# Fitting a minibinder to a Haloarchaeobius salinus domain

Let's begin with an aspartate, a negative charge among the mostly greasy side chains of one helix. It belongs to our target, an NAD(P)-binding domain-containing protein from Haloarchaeobius salinus.

Here is the target: MRIGIIGGAGHVGLPMGLVLADAGFSVTLIDTDEERLRTVENGEMPFSEPGGESLLESALNAGRLDTTTDAAVTADCDVVFIVIGTPIDEHHNPQMDVLLGVVDEVVDHIEEDTLLVFRSTIYPGTTNIVCDRLEDAGHEVGEDVYVT

And here is our starting minibinder, 64 residues long: GPPILIVEIPDEPPDDGDVEAFLESLQRDLERVIEENPDDPSLPLARRFLELLKKALELYRRRR

Folding the sequences together gives this model.
């Protein structure tokens, strides 16, 4: 089962990706932070995470962990996570334009028969926006559950 | 083909960076989606993922 993680070099995405890779998923970490992706590719954790270095080494040795900056790989995934941290400015306001840019890029590549999972701490109403963008792109969105 | 299935995971404080809590929330949400929508054509993928997700959580708990 092929997993794509948008925000995959972040504090949520990377530990999750390592756990999923250890369980046998084929995981691709998708992130714009090329320096963090390079650190991960070299077998090093870019931040402190208990047990993370061992999981990372195992995932790389097993060939279950890949990295990229290109969201086009989501076209080949069975499950796609959007787990980017809430981008905030110095006044703790969410940066919705960053989120929408990510959503649009995923919408351009994601295919039907895909599970899309995202974290609700991103701007309120994000699920409705994602559904609207997918429908505007011509995708069928199932009778999805909005979990609040 | 089957439509895109969307699941939103609520973020619970102080769980920023807490992978176990995130995956446990996802497990509960998938279980509810499957129970509430038994005829949804996207459920085979969700069931297969849920089964593997439970295994992933079990392995993670053992490494702690």
């Amino acid at each position: 089962m092929r997993i794509g993680i948008i925000g995959g070099a972040g504090h949520v995405g990377l530990p999750m990706g390592l756990v999923l890779a250890d369980a046998g998923f084929s995981v691709t970490l998708i992130d714009t932070d090329e320096e963090r992706l390079r650190t991960v590719e070299n077998g090093e954790m870019p931040f402190s995470e208990p047990g993370g270095e061992s999981l990372l080494e195992s995932a790389l040795n097993a060939g279950r962990l890949d990295t990229t900056t290109d969201a086009a790989v989501t076209a080949d995934c069975d499950v796609v996570f959007i787990v980017i941290g809430t981008p905030i400015d110095e006044h703790h306001n969410p940066q919705m334009d960053v989120l929408l840019g990510v959503v649009d890029e995923v919408v351009d590549h994601i295919e039907e028969d895909t599970l899309l999972v995202f974290r609700s701490t991103i701007y309120p109403g994000t699920t409705n926006i994602v559904c609207d963008r997918l429908e505007d792109a011509g995708h069928e969105v199932g009778e999805d559950v909005y979990v609040t | 083909g089957p439509p895109i299935l969307i699941v939103e995971i609520p973020d619970e404080p102080p769980d920023d960076g807490d992978v176990e809590a995130f995956l446990e929330s996802l497990q509960r949400d998938l279980e509810r989606v499957i129970e509430e929508n038994p005829d949804d054509p996207s459920l085979p993928l969700a069931r297969r993922f849920l089964e593997l997700l439970k295994k992933a959580l079990e392995l993670y708990r053992r490494r702690r």

The binder pairs a strand with the target's backbone and rests two helices alongside it. Every structure and binding outcome you'll meet is computed, not measured.

Each round mutates the best design so far, which we'll call the reference. Three-letter residue names belong to the target unless I say otherwise.

## Round 1

We start in the binder's second helix, changing serine 42 to arginine. The serine has no lasting target contact.

Should this mutation be adopted, the target is predicted to be held about equally tightly. The arginine reaches Tyr146 and hydrogen-bonds to the Gly142 backbone, but ordering its flexible chain may cancel the gain. The reference stays.

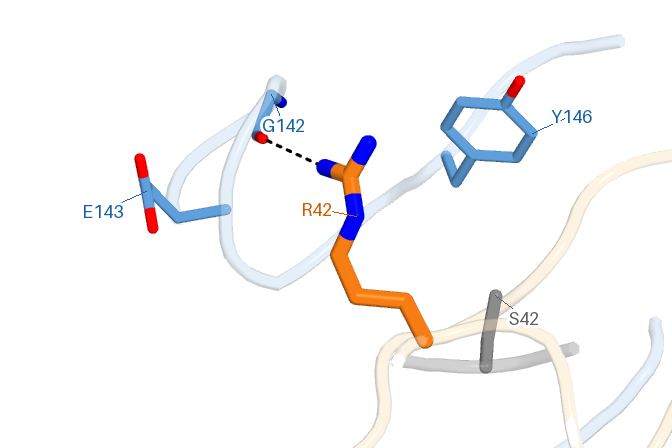
Serine 42 to arginine near Gly142 and Tyr146, with the old side chain gray, the new one orange and target residues blue. Throughout, dashed lines are the polar contacts of just the one model drawn; the text goes by what most predictions agree on, which may be fewer bonds.

## Round 2

Next come glutamate 8 to phenylalanine in the strand and arginine 48 to aspartate in the second helix. The glutamate touches Phe118 and Ser120 and hydrogen-bonds to Thr127; the arginine touches Met1.

This pair, compared with the reference, is predicted to preserve affinity, and we leave it behind. The ring meets Phe118, Thr127 and Val130, while the aspartate only grazes Met1. Perhaps new packing offsets the lost contacts.

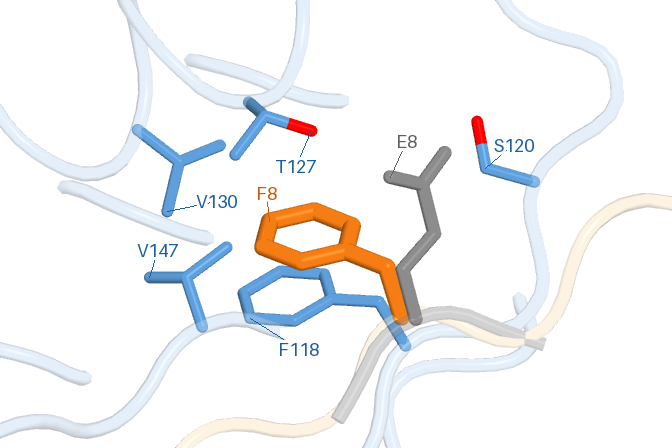
Glutamate 8 to phenylalanine, with Phe118, Thr127 and Val130.

## Round 3

Now take leucine 26 to phenylalanine, in the first helix, with arginine 48 to phenylalanine. The leucine rests against Phe81 and Val117, the arginine against Met1.

Assessed computationally, this binder falls far short of the reference. Both rings keep their predecessors' partners, so those contacts don't explain it. Crowding is plausible, but we can't blame either ring alone.

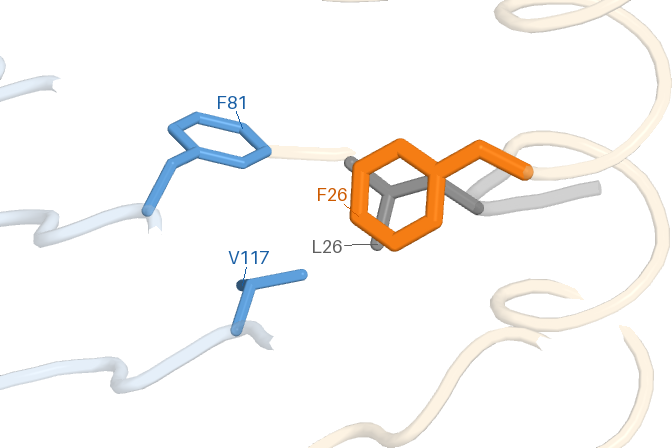
Leucine 26 to phenylalanine, with Phe81 and Val117.

## Round 4

In the strand, we change isoleucine 6 to glutamate. The isoleucine nestles among Leu116, Phe118, Cys131, Leu134 and Val141.

The mutation renders the binder far less potent in predicted binding. The pose shifts, and the glutamate lies by Phe118 and Ser120, hydrogen-bonding to Thr127. That greasy pocket probably cannot accommodate a charge.

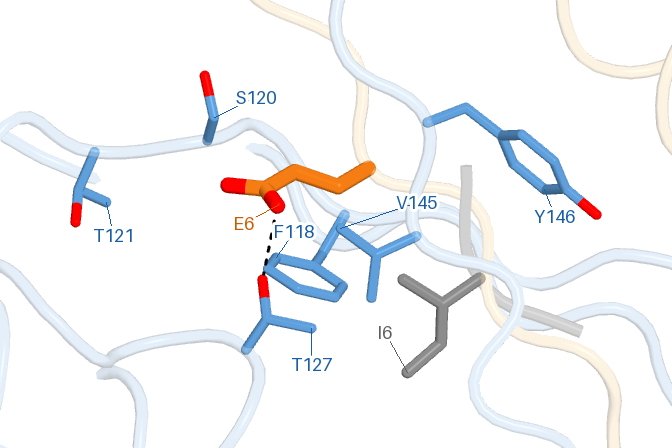
Isoleucine 6 to glutamate near Phe118, Ser120 and Thr127, with the old binder overlaid on the new pose.

## Round 5

The binder is altered by proline 10 to isoleucine, in a loop, and tyrosine 60 to phenylalanine, in the second helix. The proline skims Ser120 and Thr148; the tyrosine contacts Val19.

Its modelled grip stays about the same, so the reference stands. Isoleucine finds Val147 without evident benefit, and phenylalanine keeps Val19, suggesting the hydroxyl matters little.

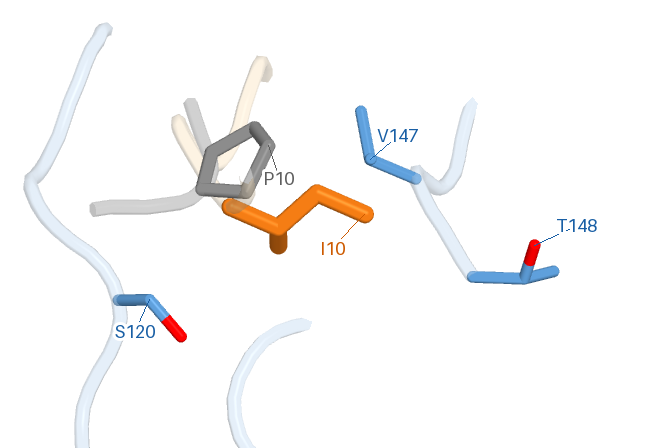
Proline 10 to isoleucine, with Ser120, Val147 and Thr148.

## Round 6

Consider leucine 5 to valine with aspartate 29 to phenylalanine. The leucine, in the strand, makes backbone hydrogen bonds with Thr114 and Leu116 and touches Leu115 and Asp144. The aspartate, in the first helix, has no regular partner.

Should both be adopted, we expect the target to be held about as tightly, and neither is kept. Valine retains the backbone bonds and trades Asp144 for Tyr146; phenylalanine covers Tyr146, Val147 and Thr148. A gain and a loss could be cancelling.

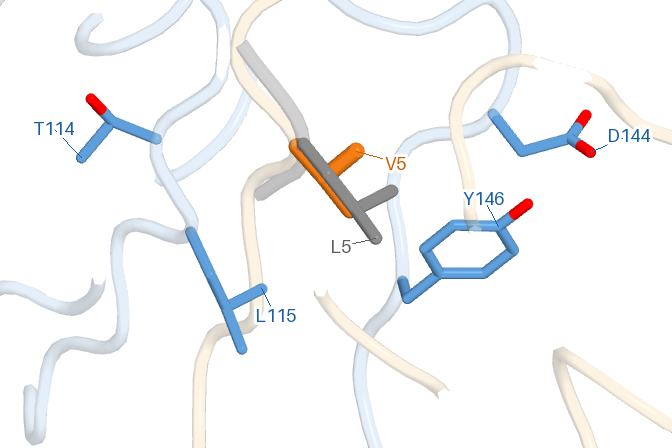
Leucine 5 to valine, with Leu115, Asp144 and Tyr146.

## Round 7

Here we change glycine 1 to serine and leucine 59 to arginine. The terminal glycine brushes Glu112 and Glu140; the leucine, in the second helix, touches Ala23.

Compared with the reference, the pair is predicted to enhance affinity, and both carry forward. Serine remains peripheral, while arginine forms a salt bridge with Asp22, our opening aspartate, and hydrogen-bonds to its backbone. That charge pairing is the likelier cause, though it isn't tested alone.

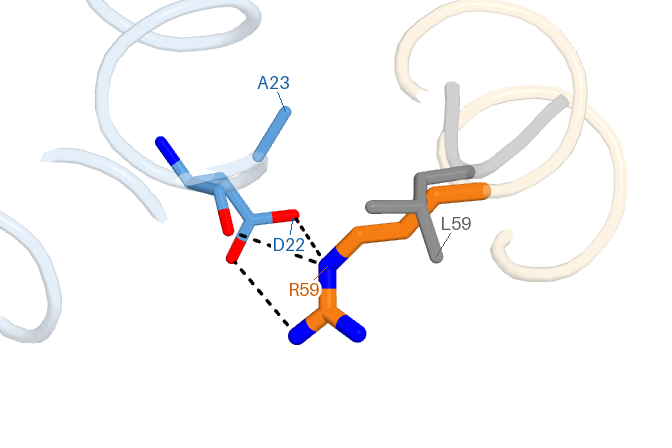
Leucine 59 to arginine, with Asp22 and Ala23.

## Round 8

Next are proline 3 to tyrosine and leucine 45 to histidine. The loop proline lies against Glu140, Val141 and Gly142; the leucine, in the second helix, against Asp78, Thr114 and Leu115.

Assessed by prediction, the binder underperforms the reference. Tyrosine sits by Asp113 and pairs with the Leu116 backbone, while histidine bonds to the backbones of Asp78 and Asp113. Either the rearranged loop or the lost greasy packing could be responsible.

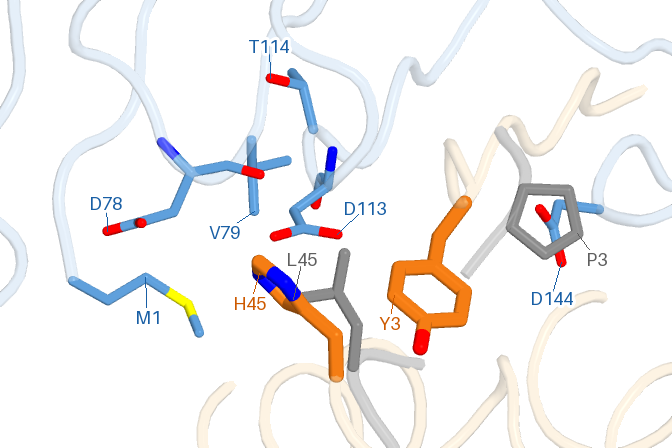
Proline 3 to tyrosine and leucine 45 to histidine near Asp78, Asp113 and Thr114, with the old binder overlaid on the new pose.

## Round 9

We return to the first helix for aspartate 29 to leucine. The aspartate still lacks a consistent partner.

This renders the binder more potent in predicted binding, and it becomes the reference. Leucine only grazes Tyr146, but binder Phe22 gains Phe81 and Val83. Removing the charge, or favoring helix formation, may settle this region. The earlier phenylalanine could have helped too, masked by its companion valine.

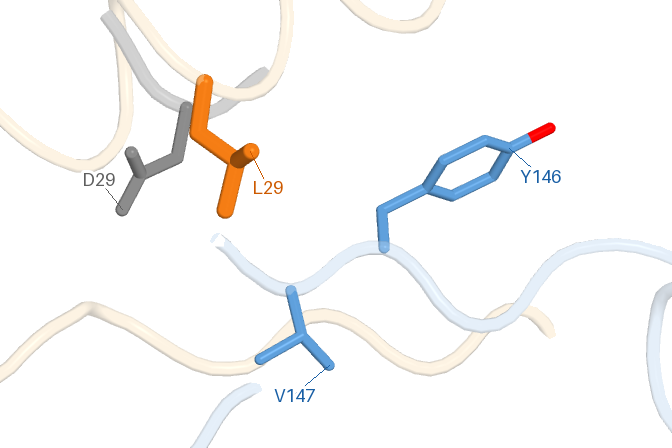
Aspartate 29 to leucine, with Tyr146 and Val147.

## Round 10

The binder is altered by isoleucine 4 to glycine and leucine 52 to valine. The loop isoleucine contacts Glu111, Leu134 and His139, with backbone bonds to Glu140 and Gly142. The leucine, in the second helix, contacts Met1 and Phe25.

Its computed grip is thereby greatly loosened. Glycine hardly engages the target, and valine keeps only Phe25. Lost packing and a floppier loop are likely reasons.

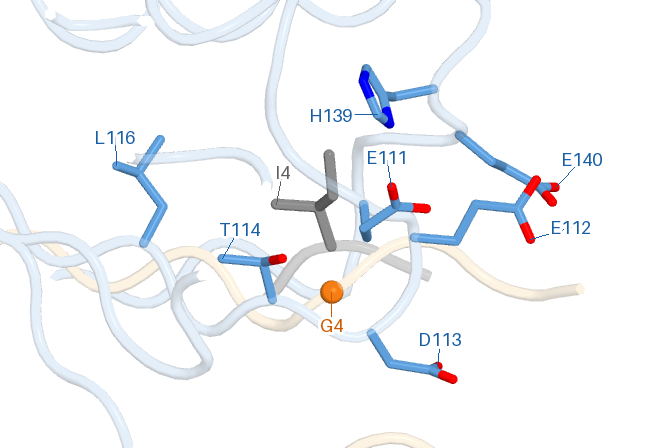
Isoleucine 4 to glycine, with Glu111, His139 and Glu140.

## Round 11

Now try leucine 45 to phenylalanine, where the leucine meets Asp78, Thr114 and Leu115.

Should it be adopted, the target is predicted to be held far more weakly. The ring adds Met1 and Val79 but loses Thr114, and binder Pro3 loses Glu140, Val141 and Gly142. The extra bulk may displace that loop.

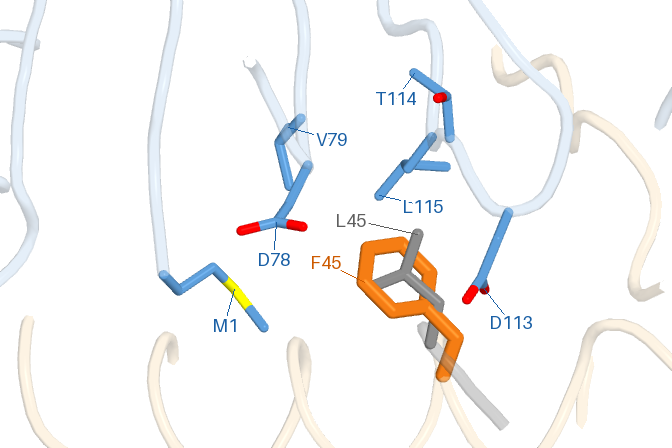
Leucine 45 to phenylalanine, with Met1, Asp78, Val79 and Leu115.

## Round 12

We combine valine 7 to tryptophan with arginine 59 to asparagine. The strand valine touches Leu115, Val117 and Tyr146 and pairs with Leu116 and Phe118; the arginine holds Asp22.

Against the reference, these are predicted to reduce affinity sharply. Tryptophan keeps the same partners, while asparagine scarcely reaches Asp22. The missing salt bridge, a crowded strand, or both could account for it.

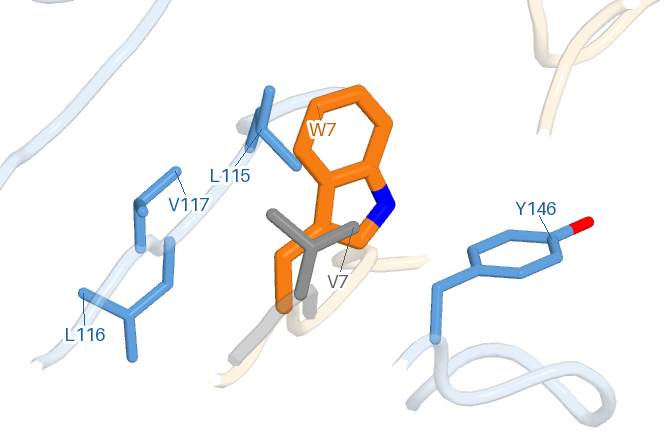
Valine 7 to tryptophan, with Leu115, Val117 and Tyr146.

## Round 13

Take aspartate 11 to proline with alanine 46 to valine. The loop aspartate touches Thr121; the alanine, in the second helix, makes no persistent target contact.

Assessed computationally, this binder outperforms the reference and replaces it. Proline rests on Ser120, and valine likewise finds no lasting partner. The contacts explain little; a stiffer loop or better internal packing might be at work.

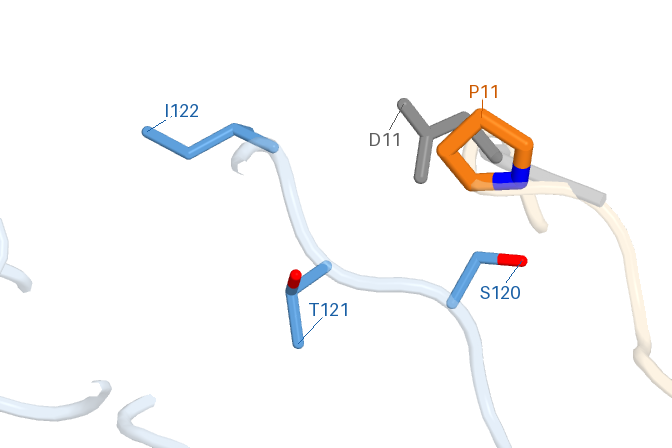
Aspartate 11 to proline, with Ser120 and Thr121.

## Round 14

Next come leucine 5 to phenylalanine and leucine 53 to lysine. The former now lies against Leu115 and Tyr146; the latter, in the second helix, brushes Phe25.

Together they render the binder far less potent in predicted binding. Phenylalanine keeps the backbone bonds but swaps Tyr146 for Val145, and lysine skims Leu20 and Phe25. The ring may fit poorly, or the charge may disturb greasy surroundings.

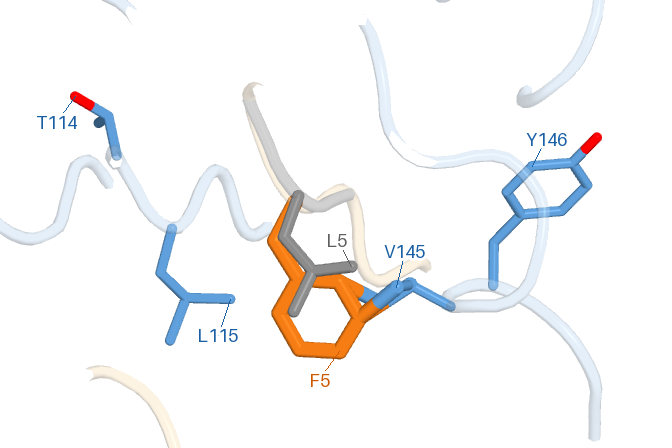
Leucine 5 to phenylalanine, with Leu115, Val145 and Tyr146.

## Round 15

The binder is altered by leucine 5 to valine and leucine 23 to phenylalanine. The strand leucine touches Leu115 and Tyr146; the other, in the first helix, touches Met16.

Its modelled grip is thereby loosened. Yet valine keeps its partners and phenylalanine adds Val19 and Leu20, so these contacts offer no clear explanation.

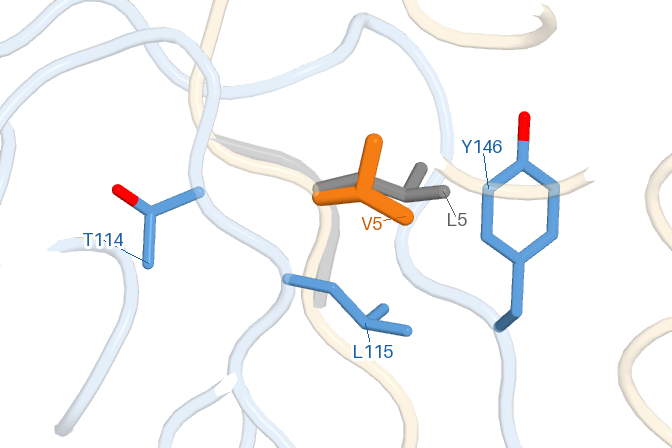
Leucine 5 to valine, with Thr114, Leu115 and Tyr146.

## Round 16

We pair leucine 5 to valine with valine 33 to isoleucine, in the first helix. Both original residues touch Tyr146, and the leucine also touches Leu115.

Should these be adopted, the target is expected to be held more weakly. Isoleucine keeps Tyr146, but the new valine loses it. No design with valine at binder position 5 improves on its reference, hinting that it is too short, although it is never tested alone.

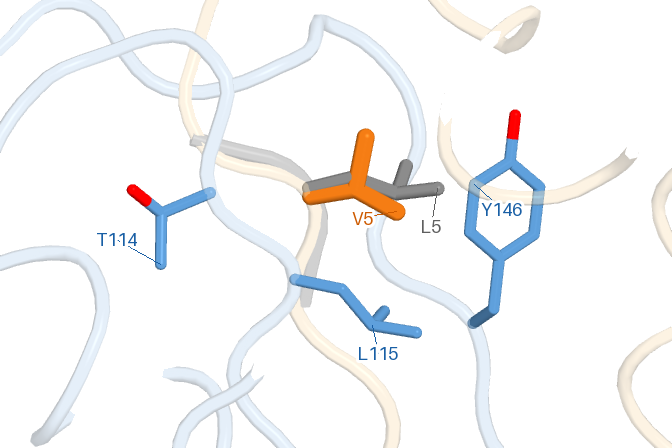
Leucine 5 to valine, beside Thr114, Leu115 and Tyr146.

## What this target wants

The best design comes from round 13 and is predicted to bind far better than the start. It carries binder residues Ser1, Pro11, Leu29, Val46 and Arg59.

Here is its sequence: SPPILIVEIPPEPPDDGDVEAFLESLQRLLERVIEENPDDPSLPLVRRFLELLKKALERYRRRR

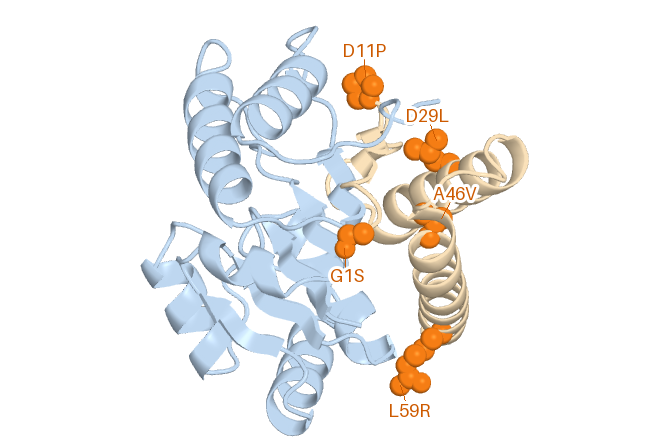
The final complex, with the target pale blue, the binder pale orange and the changed side chains as orange spheres.

The predictions favor a binder strand that pairs with the target's backbone from Thr114 to Ser120. They favor aliphatic side chains at binder Ile4, Leu5, Ile6 and Val7, with the clearest evidence for Ile6 in its greasy pocket.

On the binder's helices, Phe22, Leu26, Leu45, Phe49 and Leu52 supply hydrophobic packing, and leucine is preferred over aspartate at position 29. Binder Arg59 and Arg63 offer long, positive side chains to the target's Asp22.

The predictions disfavor a negative charge at binder position 6 and phenylalanine at 45. Paired mutations also warn, less decisively, against aromatics at 5, 7 and 26, and against trimming 4 and 52. Overall, they favor snug greasy side chains along an intact strand, with positive charge placed where that aspartate can meet it.